# Fitting a nanobody to a lysine-bearing loop

How does a protein grip a surface that is partly charged, partly greasy and largely loop? Charged groups and exposed backbone need polar partners to replace water, while hydrophobic side chains need a close fit. We meet this problem on Immunity protein 50 of a polymorphic toxin system from Sphingobacterium.

The target sequence, possibly one domain of the protein: MVYLGKDDELLDILVNQAYLSNAVIYRINVCLIDDVLCVEVNFKIQGSKVKEMKIVFQVVKEYGFNYNSMSFFYNIEMFKLLKCDGFYYISFDPYEDDFERSTMDNDIILFEHFEAYST

The starting nanobody: EVQLVESGGGVVQPGGSLRLSCAASGFTVSSYSMSWVRQAPGKGPEWVSSIWSINGVLLYADSVKGRFTISRDNSKNTLYLQMNSLRPEDTALYYCARDKNPLWPNDFDYSSQGTLVTVSS

Predicted starting complex, target first:
């Protein structure tokens, strides 16, 4: 695995340089690592230099994923990634493409740290 | 004015080595994600390798992993590609480029003209 970045570095990469558009989520793992709640998400990114990516979200404060069989989990069309008051927030199915968290955003994680790896 | 000038191409036997250089002017190489790209005769561009500005992450196409090494020398403002264990299918025109988007291949705002690498017996 190749380390790709973390926290503010990774936010800059994902928001300002590259998007997860055309990415397919193929695994979500909710776990405790040393008594810290983590969520790991694995992506395939068609056409990218980084064909597969894993993001580890750490010190998770909130998460929620919804699925139905006509599901958006196989494709990410748009995502919202924000930094708010010492936390980060991501939605893989945001209600609007804006700069604020919405109660209508789906597939969300609220967390303190994250880091990404290529596989 | 931004310029990228490559050198080091040539003819080499299979199993041989070459080192490509890409001298940059008009910008600082370490401030941008930089790539090597190749184009074989009759083919489209193929991304080869990148080095990221933010944290120096090195990325390689599967076809060159373990054989090629990208590096940069910030004091000379120069990008390098060390190519070892060369194969006939590595024959191509090689360019260096300044990336716009570090995750996407062939998405650059400046590129060099290219230096020909020929691998043949």
């Amino acid at each position: 695995m190749v380390y790709l970045g973390k926290d503010d570095e990774l936010l800059d990469i994902l928001v300002n340089q590259a998007y997860l558009s055309n990415a397919v989520i193929y695994r979500i793992n909710v776990c405790l690592i040393d008594d810290v709640l983590c969520v790991e998400v694995n992506f395939k990114i068609q056409g990218s230099k980084v064909k597969e990516m894993k993001i580890v979200f750490q010190v998770v404060k909130e998460y929620g994923f919804n699925y139905n069989s006509m599901s958006f989990f196989y494709n990410i069309e748009m995502f919202k990634l924000l930094k708010c008051d010492g936390f980060y927030y991501i939605s893989f199915d945001p209600y609007e493409d804006d700069f604020e968290r919405s109660t209508m955003d789906n597939d969300i994680i609220l967390f303190e740290h994250f880091e990404a790896y290529s596989t | 004015e931004v310029q990228l000038v490559e050198s080091g191409g040539g003819v080499v036997q299979p199993g041989g080595s070459l080192r490509l250089s890409c001298a940059a002017s008009g910008f600082t190489v370490s401030s941008y994600s930089m790539s090597w790209v190749r184009q074989a005769p009759g083919k489209g561009p193929e991304w080869v390798s990148s080095i990221w500005s933010i944290n120096g992450v090195l990325l390689y196409a599967d076809s060159v992993k373990g054989r090629f090494t990208i590096s940069r020398d910030n004091s000379k403002n120069t990008l390098y590609l060390q190519m070892n264990s060369l194969r006939p299918e590595d024959t191509a025109l090689y360019y260096c480029a300044r990336d716009k988007n570090p995750l996407w291949p062939n998405d650059f705002d400046y590129s060099s003209q290219g230096t020909l690498v020929t691998v043949s017996s």

All structures and outcomes here are computed, reflecting predicted interface quality without experimental support. Numbering is sequential along each chain, with no antibody scheme.

At the start, binder Ser35 and Ser50 hydrogen-bond to target Lys49, while binder Asp99 pairs with its charge and Trp47 lies against it. Binder Trp52, Ile54 and Val57 together cover target Leu4, Glu9 and Ile13. Binder residues 101 to 105 meet the target loops around Gln17 and Ser48.

## 1. N101H/P105Q

Binder Asn101 rests against target Gln17 and Ala18, and binder Pro105 against target Gly47, Ser48 and Lys49. Computed against the start, N101H/P105Q is positive for binding, and we carry both mutations forward.

His101 meets target Tyr19, and Gln105 hydrogen-bonds to the backbone of target Gly47 and Ser48, although binder Asp62 loses its salt bridge to target Lys51. Replacing proline frees a backbone NH, which may help, but either mutation could supply the gain.

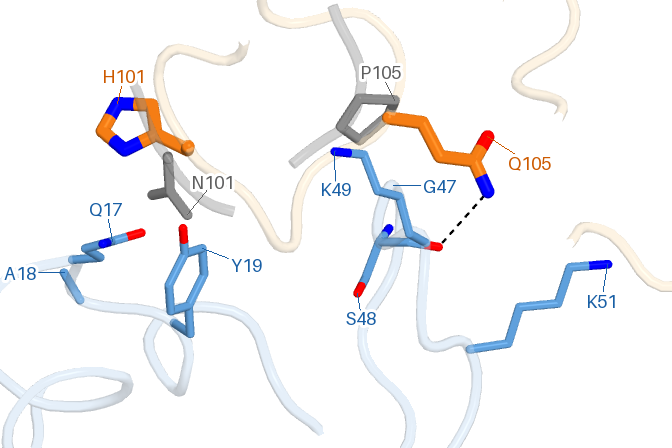
N101H/P105Q near target Gln17 to Tyr19 and Gly47 to Lys49, with old side chains gray, new ones orange and target residues blue. Here and below, any dashes link polar atoms that lie close in one sampled model; the text follows the consensus of the predictions, so the two can differ.

## 2. W52F/W104R

Binder Trp52 covers target Leu4 and Ile13, while binder Trp104 now only skims both target loops. Introducing W52F/W104R lowers predicted affinity, so we keep neither mutation.

Arg104 hydrogen-bonds to the target backbone at Gln17, Ala18, Tyr19 and Gln46. But Phe52 scarcely reaches target Leu4, and binder Ile54 and Val57 lose hydrophobic contacts. The new bonds apparently cannot repay the lost packing.

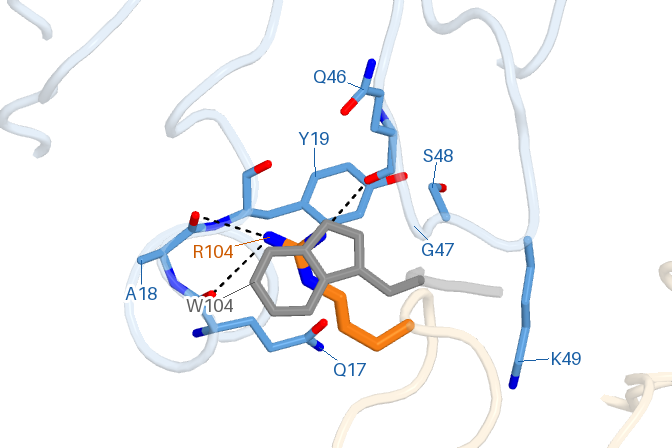
W104R beside target Gln17 to Tyr19 and Gln46 to Lys49.

## 3. L59M/L103T

Binder Leu59 grazes target Val2, Leu4, Lys49 and Val50. Binder Leu103 nestles against target Tyr19 and Val50, its backbone hydrogen-bonding to Ser48 and Lys49. Once L59M/L103T is introduced, the predicted interaction weakens sharply, and we drop the pair.

No reliable bound arrangement emerges. Short, polar threonine may fill leucine's space poorly.

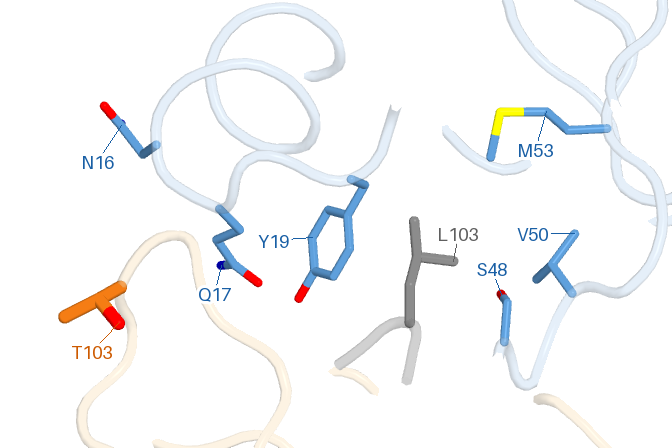
L103T, overlaid on the earlier design's pose, near target Tyr19, Ser48 and Val50.

## 4. L58W/H101I

Binder Leu58 just brushes target Val2, and binder His101 leans on target Tyr19. The L58W/H101I variant's predicted affinity appears far lower than that of the best design so far, which stands.

The binder cannot be placed confidently, so contacts offer no explanation. Tryptophan's bulk or the loss of histidine's polar ring could be responsible.

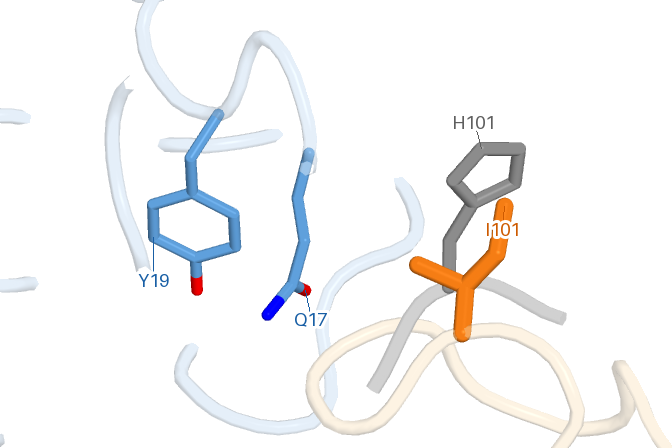
H101I beside target Gln17 and Tyr19.

## 5. V57M/L103Y

This step changes binder Val57, on target Leu4, and binder Leu103, on target Tyr19 and Val50. Computed against the best design so far, V57M/L103Y is strongly negative for binding and is set aside.

The bound geometry is uncertain. Both side chains grow, so crowding is plausible.

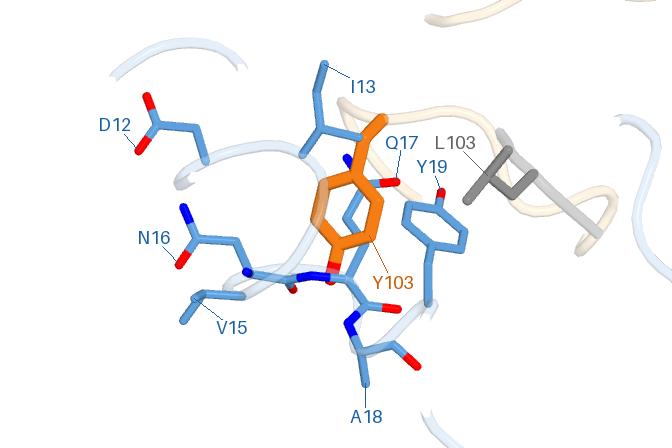
L103Y, overlaid on the earlier design's pose, near target Ile13, Asn16 and Tyr19.

## 6. S50Y/L103F

Binder Ser50 and Leu103 both hydrogen-bond to target Lys49, the leucine through its backbone. Introducing S50Y/L103F greatly lowers expected affinity, and neither mutation stays.

We get no trustworthy complex. Tyrosine may overfill the space around the lysine, and phenylalanine, though hydrophobic, has a different shape from leucine.

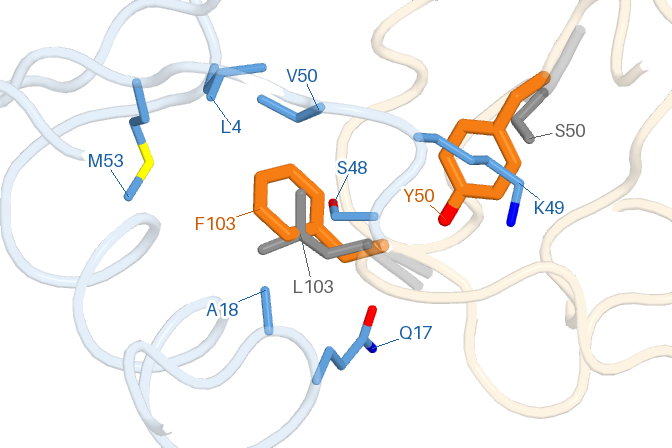
S50Y/L103F with target Leu4, Ser48, Lys49 and Val50.

## 7. H101M/L103H

Binder His101 and Leu103 share a contact with target Tyr19. Once H101M/L103H is introduced, the modelled interaction weakens greatly, so the best design so far remains.

No dependable placement results. Putting a nonpolar chain at 101 and a polar ring at 103 may mismatch either site.

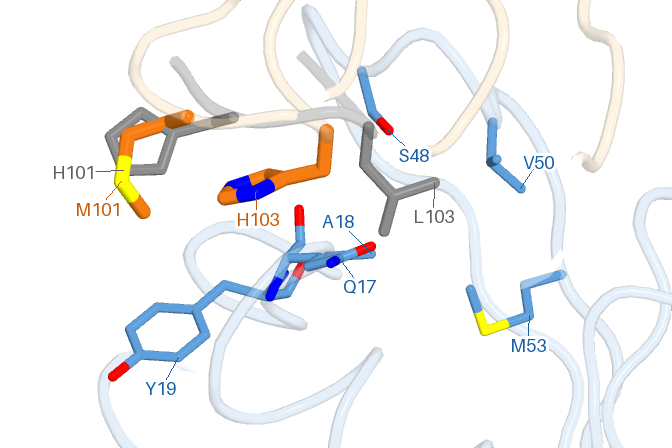
H101M/L103H near target Gln17, Tyr19 and Val50.

## 8. I54L/L103Y

Binder Ile54 touches target Glu9 and Ile13, while binder Leu103 spans target Tyr19 and Val50. Seemingly, the I54L/L103Y variant's predicted affinity is much lower, and we discard it.

Again the complex is poorly defined. Tyr103 has now fared badly with different companions, which casts suspicion on it without isolating its effect.

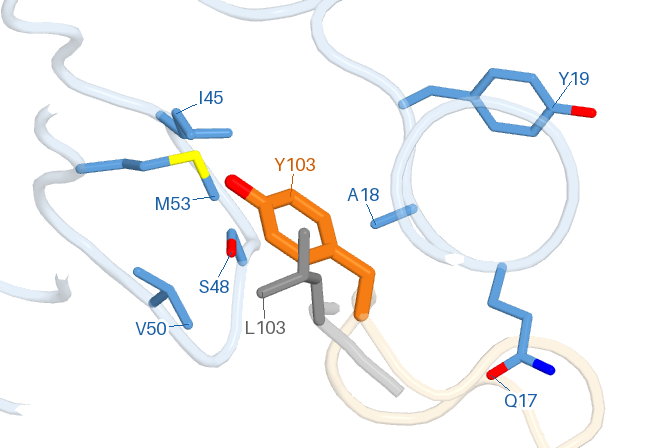
L103Y among target Tyr19, Ile45, Val50 and Met53.

## 9. S50W/W52E

Binder Ser50 hydrogen-bonds to target Lys49, and binder Trp52 shields target Leu4 and Ile13. Computed against the best design so far, S50W/W52E is heavily unfavorable for binding and goes no further.

Without a credible pose, we can only infer that tryptophan crowds the lysine, or that glutamate's charge suits the hydrophobic patch poorly.

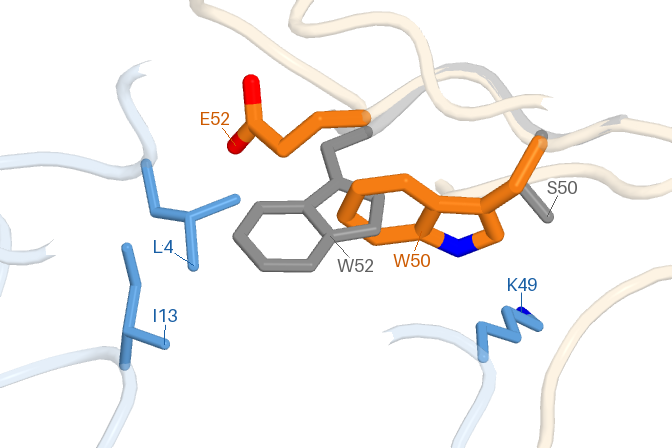
S50W/W52E, overlaid on the earlier design's pose, with target Leu4, Ile13 and Lys49.

## 10. V57Y/P102L

Binder Val57 contacts target Leu4. Binder Pro102 meets target Tyr19, and its backbone hydrogen-bonds to target Lys49. Introducing V57Y/P102L lowers predicted affinity steeply, so we leave both behind.

The docking is unresolved. Losing proline may loosen the binder's loop, or tyrosine may be too large at 57.

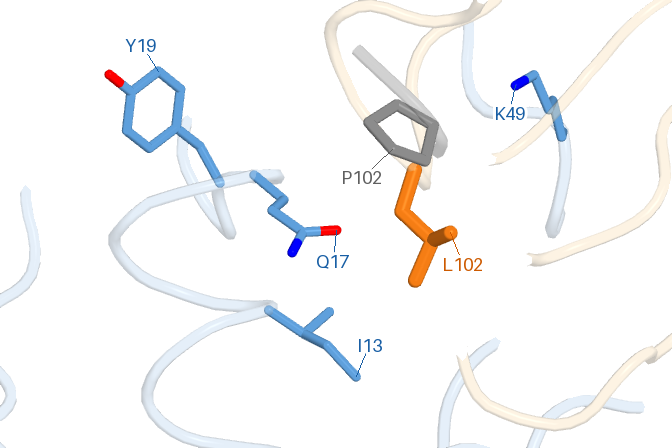
P102L near target Ile13, Gln17, Tyr19 and Lys49.

## 11. W52F/Q105E

Binder Trp52 lies on target Leu4 and Ile13, and binder Gln105 hydrogen-bonds to the backbone of target Gly47 and Ser48. Once W52F/Q105E is introduced, the predicted interaction strengthens, making this the best design so far.

Phe52 retains target Leu4, and Glu105 keeps the Gly47 bond but loses the one to Ser48. Target Ile13 trades binder residues 52 and 54 for His101, while binder Val57 gains target Tyr3 and binder Leu59 gains target Lys49.

A negative charge plausibly suits this lysine-bearing loop. Since W52F also appears in step 2, its companion mutation seems to matter.

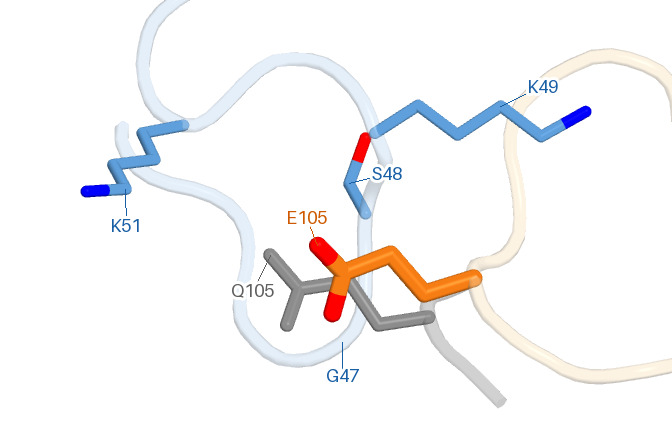
Q105E beside target Gly47, Ser48, Lys49 and Lys51.

## 12. F52W/H101R

Binder Phe52 touches target Leu4. Binder His101 now contacts target Ile13, Asn16, Gln17 and Tyr19, hydrogen-bonding to the backbone of Ile13 and Asn16. The F52W/H101R variant's modelled affinity appears lower, and we do not adopt it.

Trp52 still meets Leu4, but Arg101 rests only against Gln17. Losing histidine's fit probably outweighs new hydrogen bonds from binder Leu103 and Trp104 to target Gln17.

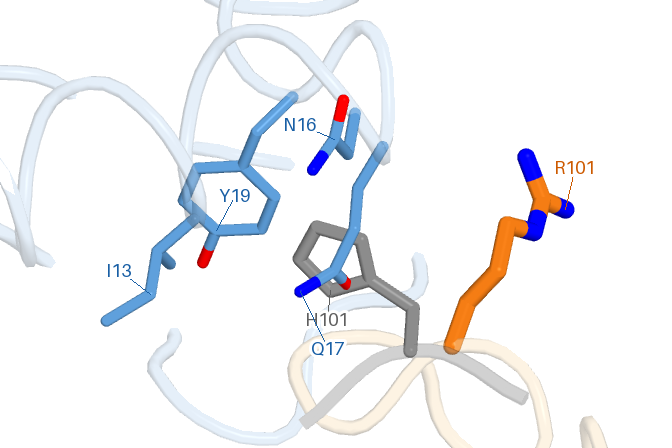
H101R with target Ile13, Asn16, Gln17 and Tyr19.

## 13. S53G/L58I

Binder Ser53 has no lasting target contact, and binder Leu58 only grazes target Val2. Computed against the best design so far, S53G/L58I is positive for binding, and both mutations go forward.

Neither new residue gains a contact, and binder Glu105 loses its packing against target Gly47. The contacts do not explain this improvement.

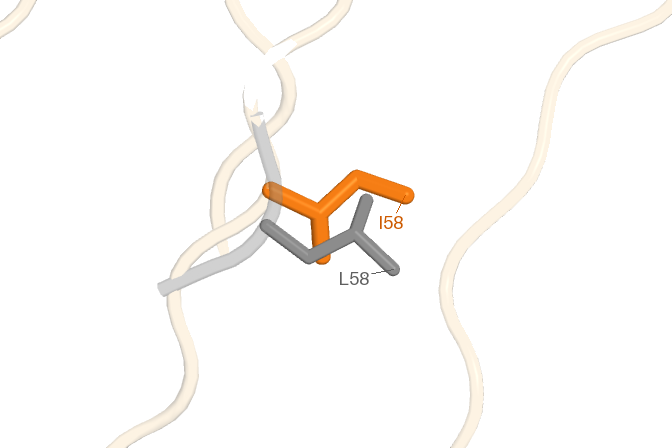
L58I, with no target residue close enough to draw.

## 14. S33F/D107R

Binder Ser33 lightly touches target Lys49, as binder Asp107 does target Gln17. Introducing S33F/D107R drastically lowers predicted affinity, and we reject the pair.

No convincing complex forms in the prediction. Phenylalanine might obstruct the lysine, or added positive charge might repel its loop.

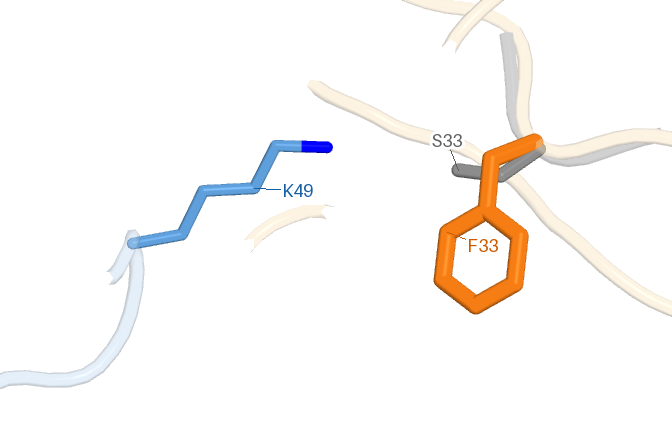
S33F, overlaid on the earlier design's pose, beside target Lys49.

## 15. V57I/P102D

Binder Val57 sits against target Tyr3 and Leu4. Binder Pro102 now touches target Ile13, with its backbone still hydrogen-bonded to target Lys49. Once V57I/P102D is introduced, the modelled interaction weakens severely, so neither stays.

Ile57 loses Tyr3. Asp102 adds a backbone hydrogen bond to target Gln17 but leaves Ile13, and binder His101 loses its bonds to target Ile13 and Asn16. Proline may therefore help position its neighbor.

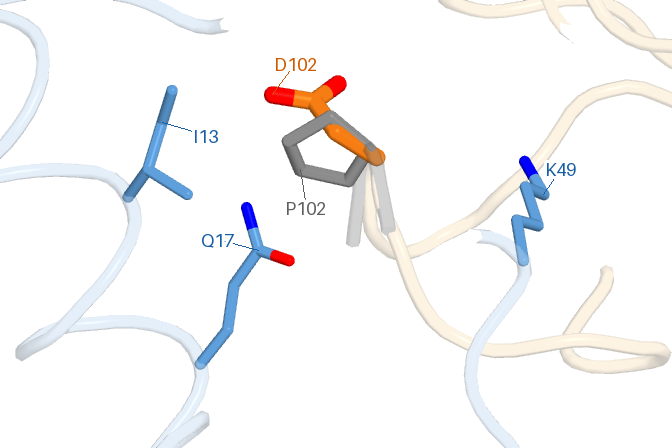
P102D near target Ile13, Gln17 and Lys49.

## 16. F52V/L103T

Binder Phe52 now only brushes target Leu4 and Ile13, whereas binder Leu103 fits against target Ile13, Tyr19 and Val50. The F52V/L103T variant's expected affinity looks far lower, and the best design so far stands.

Its placement is too uncertain to read. As in step 3, threonine may leave hydrophobic surface uncovered, though valine could contribute.

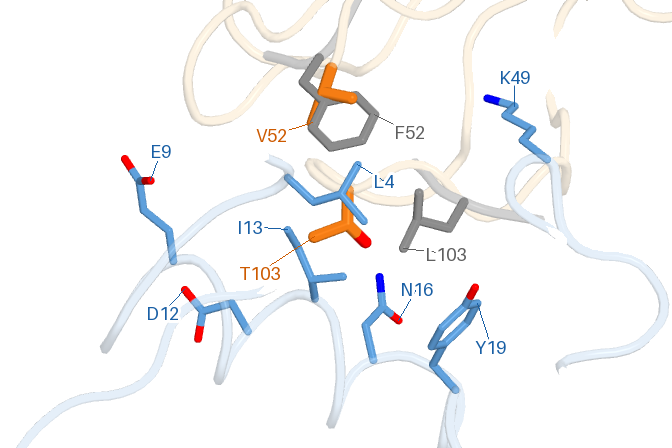
F52V/L103T, overlaid on the earlier design's pose, with target Leu4, Ile13, Tyr19 and Lys49.

## What this target wants

The overall best comes from step 13 and carries W52F/S53G/L58I/N101H/P105E. Its predicted binding is far better than the starting design's, with moderate confidence in the interface.

Its sequence: EVQLVESGGGVVQPGGSLRLSCAASGFTVSSYSMSWVRQAPGKGPEWVSSIFGINGVILYADSVKGRFTISRDNSKNTLYLQMNSLRPEDTALYYCARDKHPLWENDFDYSSQGTLVTVSS

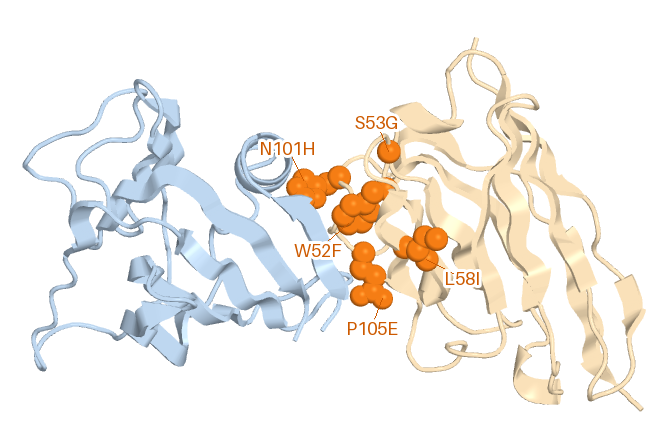
The whole final complex, with target pale blue, binder pale orange and side chains that differ from the start as orange spheres.

The predictions favor enclosing target Lys49 with small hydroxyl side chains at binder positions 35 and 50, a carboxylate at 99, and hydrophobic walls from Trp47 and Leu59. They also favor an acid at binder position 105, where glutamate forms a salt bridge with target Lys51 in the final model.

In the binder's loop, they favor His101's compact polar ring for bonding to the target backbone, rigid Pro102, and aliphatic Leu103 against target Ile13, Tyr19 and Val50. Binder Trp104 spans both target loops, while binder Val57 covers target Tyr3 and Leu4, and binder Asn55 hydrogen-bonds to target Glu9.

Because the mutations come in pairs, preferences at single positions remain inferences. With that caution, the predictions favor avoiding large aromatics at binder positions 33 and 50, charge at 52, arginine at 101, 104 or 107, and replacements for Pro102 or Leu103.